# Shaping a minibinder for Holliday junction resolvase

Target, Holliday junction resolvase (possibly a single domain): MKYVITVEGIEAAPQGSKRHIGRGIMIESCKRVKSWRDAVRVEANKVVGELIEEPVHIDLVFWFHRPKSHLNAKGELKQSAPKYPTTRNKGDIDKLCRSTLDALTLSAIADDSQVVSLQAQKYYCDKKYTIKPHSMITIQTICKGSGDE

Starting binder, 66 residues: GLEEYEDQKLLEQLQRSLAQVERILEYIKNNPEAGDEETVSGHRLSREVIKREIAEAKERIRRYQQ

In silico complex, binder last:
Amino acid sequence: MKYVITVEGIEAAPQGSKRHIGRGIMIESCKRVKSWRDAVRVEANKVVGELIEEPVHIDLVFWFHRPKSHLNAKGELKQSAPKYPTTRNKGDIDKLCRSTLDALTLSAIADDSQVVSLQAQKYYCDKKYTIKPHSMITIQTICKGSGDE
Amino acid sequence: GLEEYEDQKLLEQLQRSLAQVERILEYIKNNPEAGDEETVSGHRLSREVIKREIAEAKERIRRYQQ
Repeated sequence: MKYVITVEGIEAAPQGSKRHIGRGIMIESCKRVKSWRDAVRVEANKVVGELIEEPVHIDLVFWFHRPKSHLNAKGELKQSAPKYPTTRNKGDIDKLCRSTLDALTLSAIADDSQVVSLQAQKYYCDKKYTIKPHSMITIQTICKGSGDE
Repeated sequence: GLEEYEDQKLLEQLQRSLAQVERILEYIKNNPEAGDEETVSGHRLSREVIKREIAEAKERIRRYQQ
């Protein structure tokens, strides 16, 4: 079984540590990650009509908005612009995975211990395709032969 | 036609999704350790979004049948 959950109109937000973040930064970070988890839950609930209880492989792809500061006055990508979203405010890939898996628990899967294989990538949106920020979540059950029996 | 068939399939999926969200909310109510306040509020939001989309799909289907 393969499920595809697409979350549009929002950038993924990383799970943060309460003890590591200052109070003002923690409030803004909490609002962002809550909004992200809500968006994931809504889209997962639309796609998954019964919680998956089998072992799964999950693939996560996050597309972030490329800031205008990466472009010159002609709208071309600057030579100094990073190829990948490596700034701290976009979040570490493991923290993006953590926040996403938390939202998928009790929306698509019963428990995050079911995730036996995980792959994740983050990208900037490609200006050639006018792609808006979004994320793609693919859940694939692994034990289909045993599960069908 | 095709648009009505697709909206009928969407309605069936959304109705299954609503039933699942209701089961999840009932499960958390009976098992408070299974979910925190954010999880409950997130599923309540999902429920309201899905109810709205059900109503919209039903209205489109009604228009096709007129």

Two binder helices lie against the site. It comprises a target helix carrying Lys34, Arg37, Arg41, Val42, Asn45 and Lys46, the loop from Val48 to Leu51, and a patch around Leu106. All structures and binding effects here are predicted by a model, and none is an experimental finding. Each variant is built from and compared with the reference, the best design so far. Substituted residues always belong to the binder.

## The target helix and neighboring loops

What happens with Thr39 to Lys? The threonine, on the second helix, only grazes target Arg41. The predicted effect is strongly positive, and this variant becomes the reference. Lys39 hydrogen-bonds to the backbone of target Asp102 and rests against Leu106, apparently outweighing the like charge of Arg41.

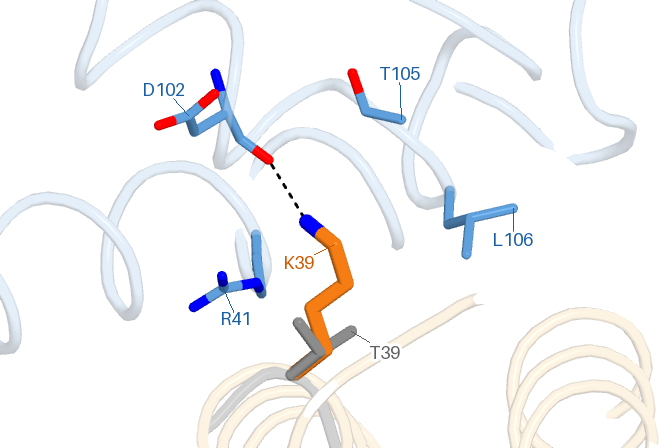
Thr39 to Lys, with the old side chain gray, the new one orange, and target Arg41, Asp102, Thr105 and Leu106 blue. In every panel, a dashed line is a polar contact in that particular model; the text follows the consensus of the predictions, so the two can differ.

How does Gln20 to Ile fare? This first-helix glutamine hydrogen-bonds to the backbone of target Val48, Glu50 and Leu51. The effect is predicted to be strongly negative. The binder cannot be placed reliably, perhaps because short, branched isoleucine offers too little packing to replace those bonds.

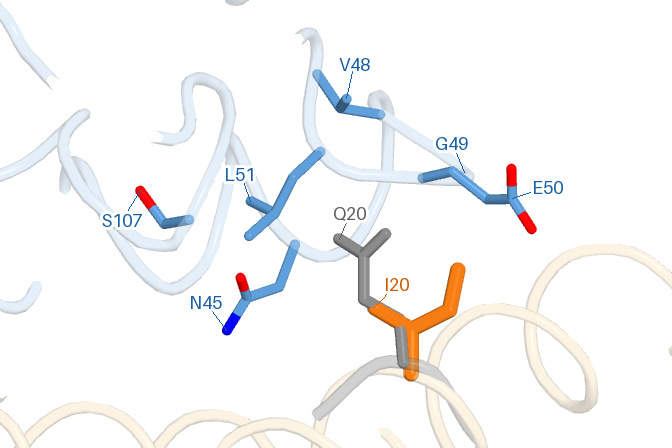
Gln20 to Ile beside the target's Val48 to Leu51 loop.

What about Lys39 to Asn with Ser46 to Met? The lysine touches target Asp102 and Leu106, while the second-helix serine hydrogen-bonds to target Asn45 and the Val42 backbone. The pair has a large negative predicted effect. No dependable binding mode emerges, and either substitution could be responsible.

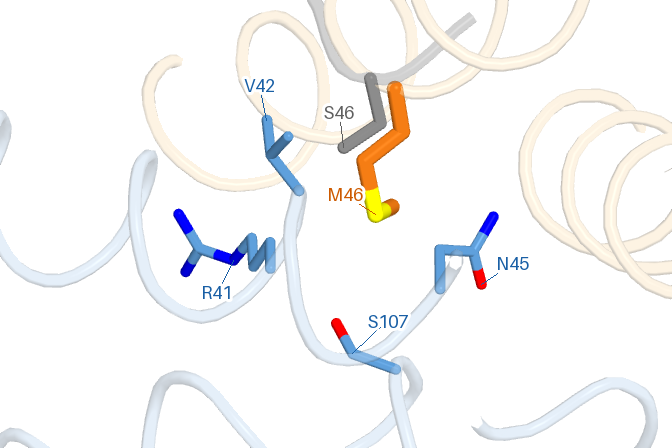
Ser46 to Met near target Arg41, Val42 and Asn45.

What does Glu38 to Leu do? The glutamate, on the second helix, forms salt bridges with target Arg37 and Arg41. The prediction is sharply negative. Placement becomes uncertain, probably because leucine cannot pair with these positive charges.

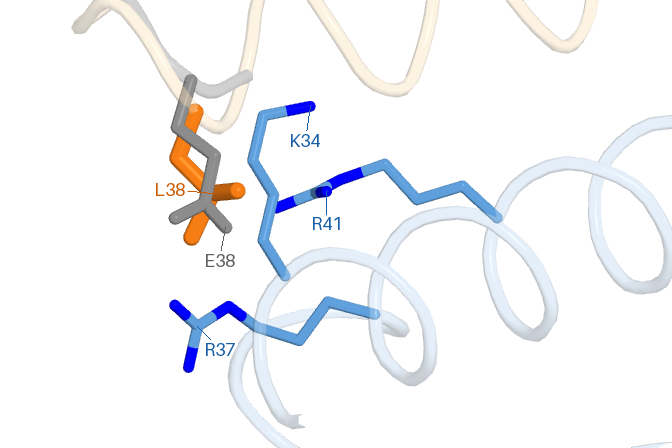
Glu38 to Leu, overlaid on the earlier pose, with target Lys34, Arg37 and Arg41.

And Val21 to Met? This first-helix valine rests against target Asn45. A strongly negative effect is predicted. The longer methionine may not fit, though there is no trustworthy pose to confirm it.

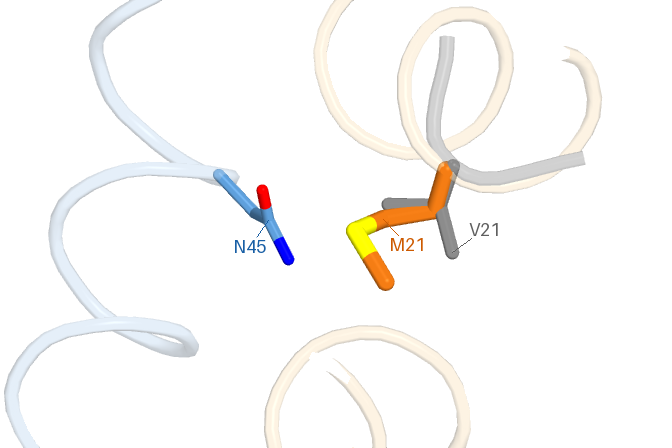
Val21 to Met, overlaid on the earlier pose, with target Asn45.

## The Val48 to Leu51 loop and the basic patch

What comes of Gln20 to Phe with Glu38 to Asp? The glutamine bonds to the target loop's backbone, and the glutamate pairs with target Arg37 and Arg41. Their joint predicted effect is strongly positive, and both join Lys39 in the reference. Phe20 spreads across the target loop, Asn45 and Ser107. Binder Asp38 keeps both salt bridges and adds one to target Lys34, despite lying near the target's own Asp38. Binder Ser41 also bonds to that lysine, while binder Lys39 loses its backbone bond and gains contact with target Thr105. Broader packing and better charge pairing may both contribute.

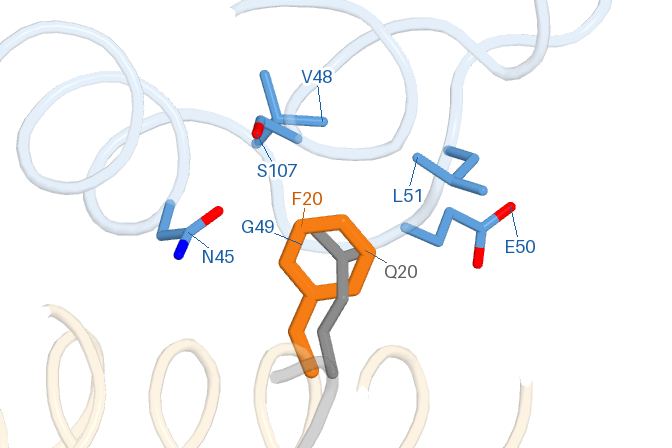
Gln20 to Phe among target Asn45, Val48 to Leu51, and Ser107.

How do Arg23 to Gly and Ala34 to Gln compare? The first-helix arginine bonds to the backbone of target Gly49, and the alanine, in a loop, brushes target Leu106. The predicted effect is neutral, so the reference stays. Gly23 loses the bond, Gln34 remains marginal, and binder Tyr27 settles against target Leu106. The arginine's bond seems dispensable here.

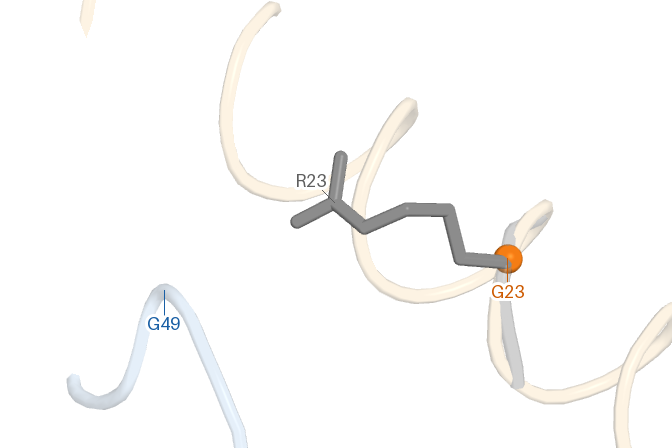
Arg23 to Gly beside target Gly49.

What follows from Phe20 to Leu with Asp38 to Gly? The ring covers the target loop, and the aspartate pairs with the basic patch of target Lys34, Arg37 and Arg41. The result is strongly negative in prediction, with no settled pose. Reduced packing, lost charge or glycine's tendency to loosen helices could each matter.

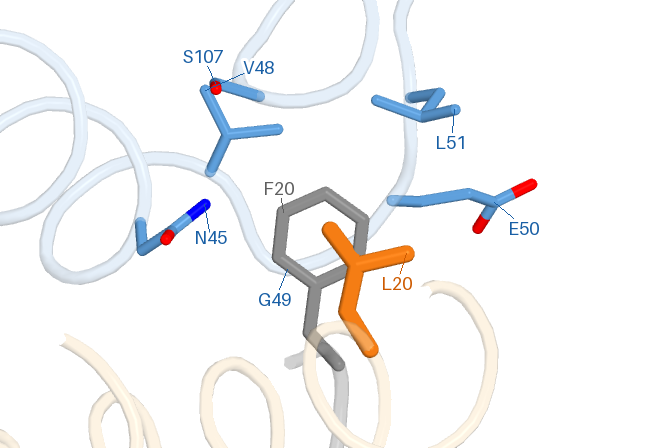
Phe20 to Leu against target Val48 to Leu51.

What does Phe20 to Met do alone? The ring touches target Asn45 and Ser107 as well as the loop. The predicted effect is large and negative. Methionine keeps to the loop but misses those flanking residues, and binder Arg23 loses its backbone bond. A flexible hydrophobic chain seems a poor replacement for a broad ring.

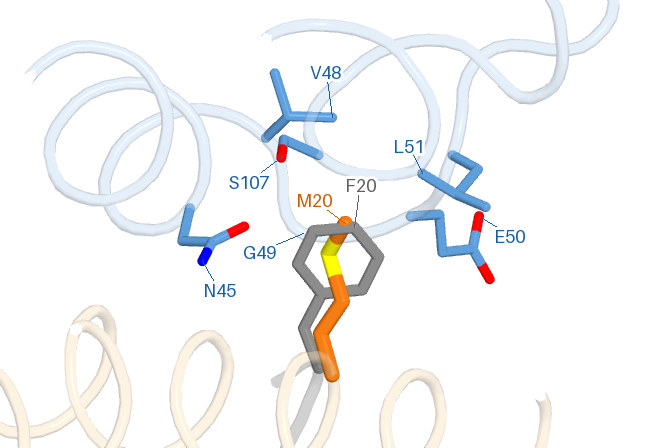
Phe20 to Met with target Asn45, Val48 to Leu51, and Ser107.

How about Phe20 to Tyr with Ser41 to Tyr? The phenylalanine lies across the target loop, and the second-helix serine bonds to target Lys34. The prediction is strongly negative. Tyr20 keeps the packing and bonds to the backbone of target Ser107, which loses its bond to binder His43. Tyr41 leans on target Lys34 and Asp38 without the serine's bond. The lost bonds may matter, but the contacts do not clearly explain so large a drop.

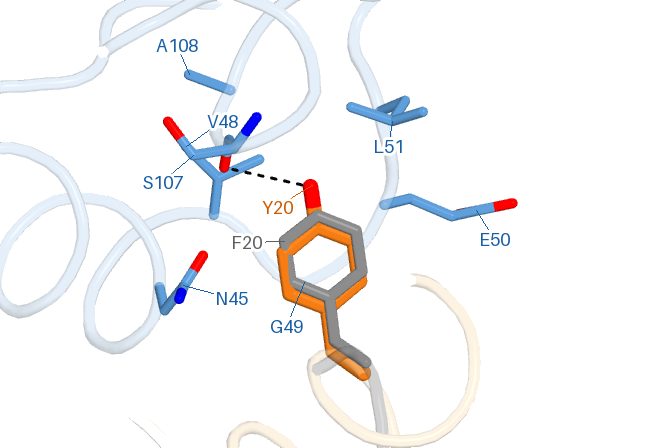
Phe20 to Tyr near target Val48 to Leu51, Ser107 and Ala108.

What if Phe20 to Arg accompanies Val21 to Phe? Both old residues touch target Asn45, and Phe20 also covers the loop. Together they have a strongly negative predicted effect. The pose is unresolved, so a poorly accommodated charge at 20 and crowding at 21 remain guesses.

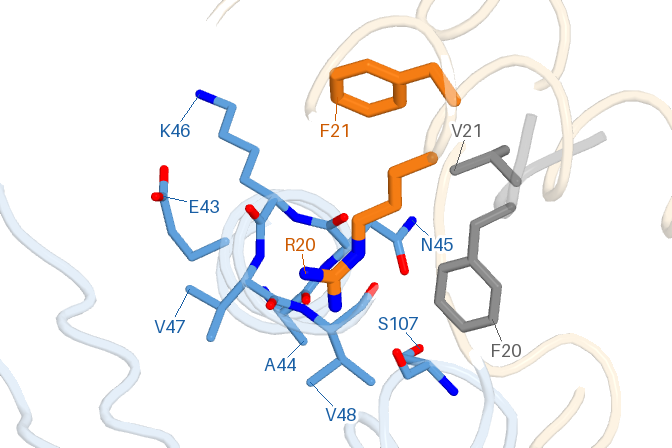
Phe20 to Arg and Val21 to Phe, overlaid on the earlier pose, with target Glu43 to Val48 and Ser107.

## Around Val42 and the adjoining contacts

What do Tyr27 to Phe and Ser46 to Trp bring? The first-helix tyrosine skims target Leu106, while the serine sits against target Val42 and bonds to Asn45. A large negative effect is predicted, without a reliable pose. Bulky tryptophan is a plausible cause, though this variant does not isolate it.

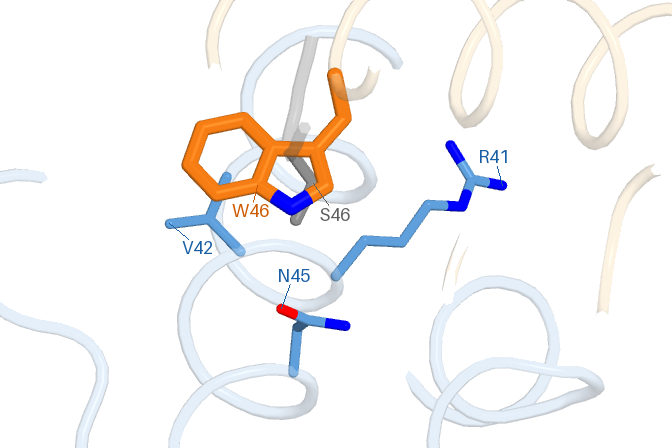
Ser46 to Trp facing target Arg41, Val42 and Asn45.

How does Phe20 to Leu do with Asp38 to Gln? The old residues engage the target's loop and basic patch, respectively. The predicted effect is strongly negative, and the binder finds no clear position. Glutamine suits helices, so lost charge, leucine's smaller surface or both seem likelier causes than a loosened helix.

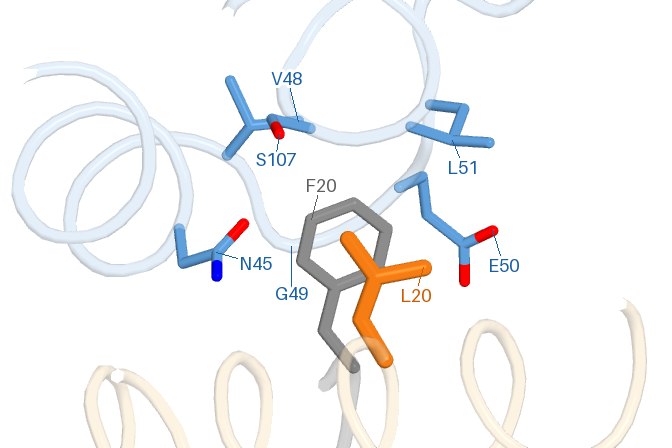
Phe20 to Leu with target Asn45, Val48 to Leu51, and Ser107.

What about Ser46 to Met by itself? The serine touches target Val42 and bonds to Asn45. The prediction comes out strongly negative. Methionine contacts target Arg41, Val42 and Asn45 without that bond, and binder Phe20 loses touch with target Asn45 and Val48. Extra bulk probably shifts the binder, consistent with the earlier methionine and tryptophan variants.

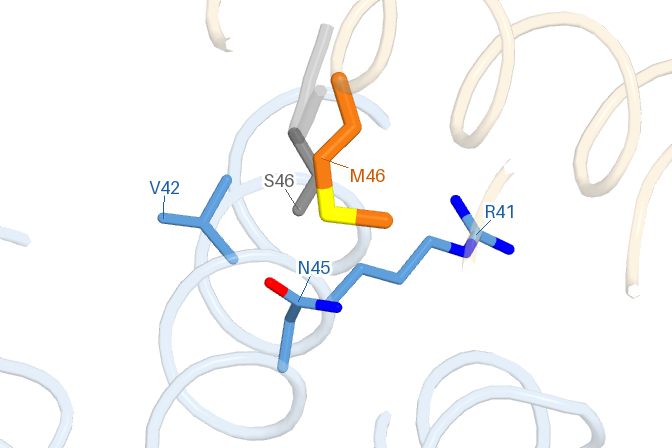
Ser46 to Met against target Arg41, Val42 and Asn45.

What does the reversal Asp38 to Glu show? The aspartate pairs with target Lys34, Arg37 and Arg41. The predicted effect is negative. Glutamate keeps the arginines, but target Lys34 loses both its salt bridge and its bond to binder Ser41. This isolates a contribution from aspartate, whose shorter reach appears to suit the patch.

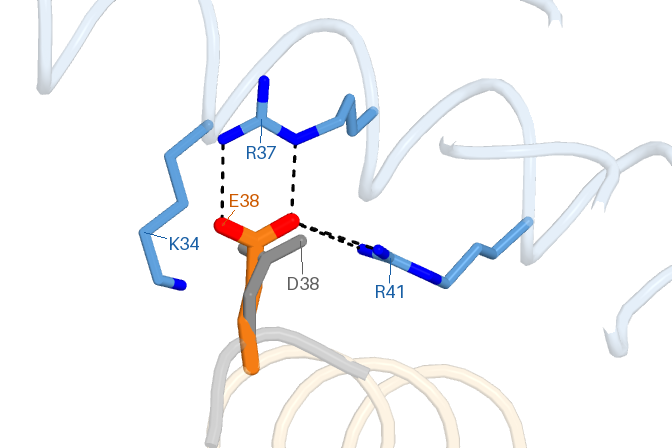
Asp38 to Glu with target Lys34, Arg37 and Arg41.

## Around Lys46

What happens with Glu53 to Arg? This second-helix glutamate forms a salt bridge with target Lys46. Its replacement has a strongly negative predicted effect. Two positive charges now sit close together and likely repel, and binder Val49 loses contact with target Val42.

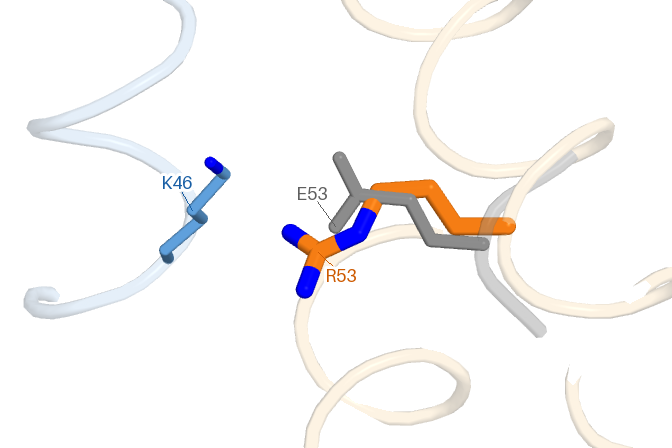
Glu53 to Arg beside target Lys46.

How do Gln13 to Asp and Ala34 to Ile fare? The first-helix glutamine bonds to the backbone of target Lys46, and the alanine hardly reaches target Leu106. The prediction is essentially unchanged, and the reference is kept. Asp13 makes no lasting contact, while Ile34 rests on target Leu106. Either both matter little or their effects cancel.

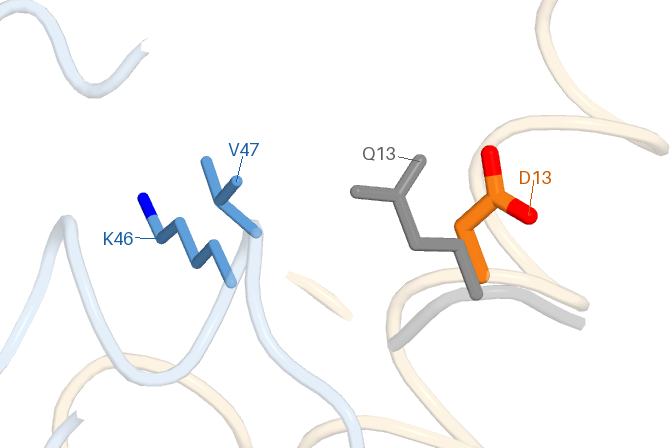
Gln13 to Asp near target Lys46 and Val47.

What does Ser17 to Gln do? This first-helix serine bonds to the backbone of target Asn45. The predicted effect is strongly negative. Glutamine lies against target Asn45 and Lys46 without that bond, while binder Gln13 loses its own bond and binder Phe20 slips off target Val48. The longer side chain may push the helix away.

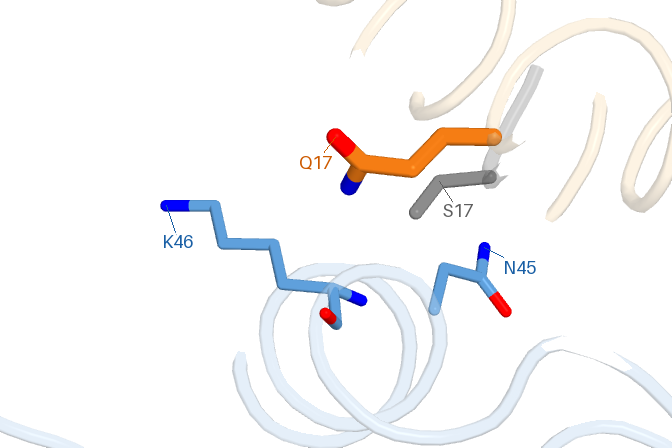
Ser17 to Gln with target Asn45 and Lys46.

## The whole interface

The best design carries Gln20 to Phe, Glu38 to Asp and Thr39 to Lys, with a strongly positive predicted effect over the start and a confidently modelled interface.

Its sequence: GLEEYEDQKLLEQLQRSLAFVERILEYIKNNPEAGDEDKVSGHRLSREVIKREIAEAKERIRRYQQ

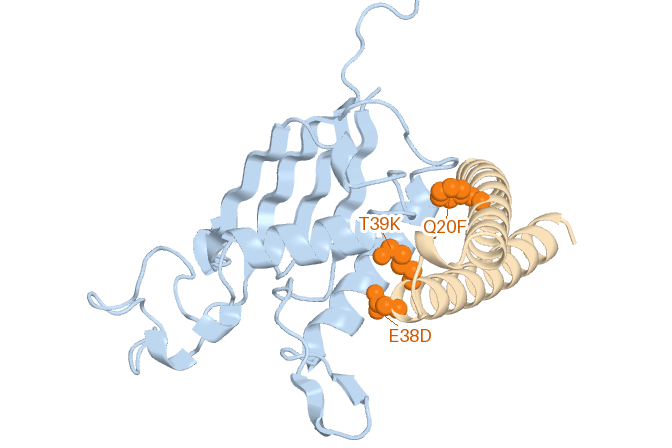
The final complex, with the target pale blue, the binder pale orange and the substituted side chains as orange spheres.

What does this target want from a binder? The predictions favor phenylalanine at 20 to cover the target's Val48 to Leu51 loop, and lysine at 39 to reach target Thr105 and Leu106. They favor acids opposite the target's positive charges: aspartate at 38 for Lys34, Arg37 and Arg41, and glutamate at 53 for Lys46. Small, hydrogen-bonding serines at 17 and 46 suit the close approach to target Asn45, while binder positions 13, 23 and 34 appear more tolerant. The predictions disfavor added bulk at 17, 21 or 46, nonaromatic hydrophobic residues at 20, loss of charge at 38 and a positive charge at 53.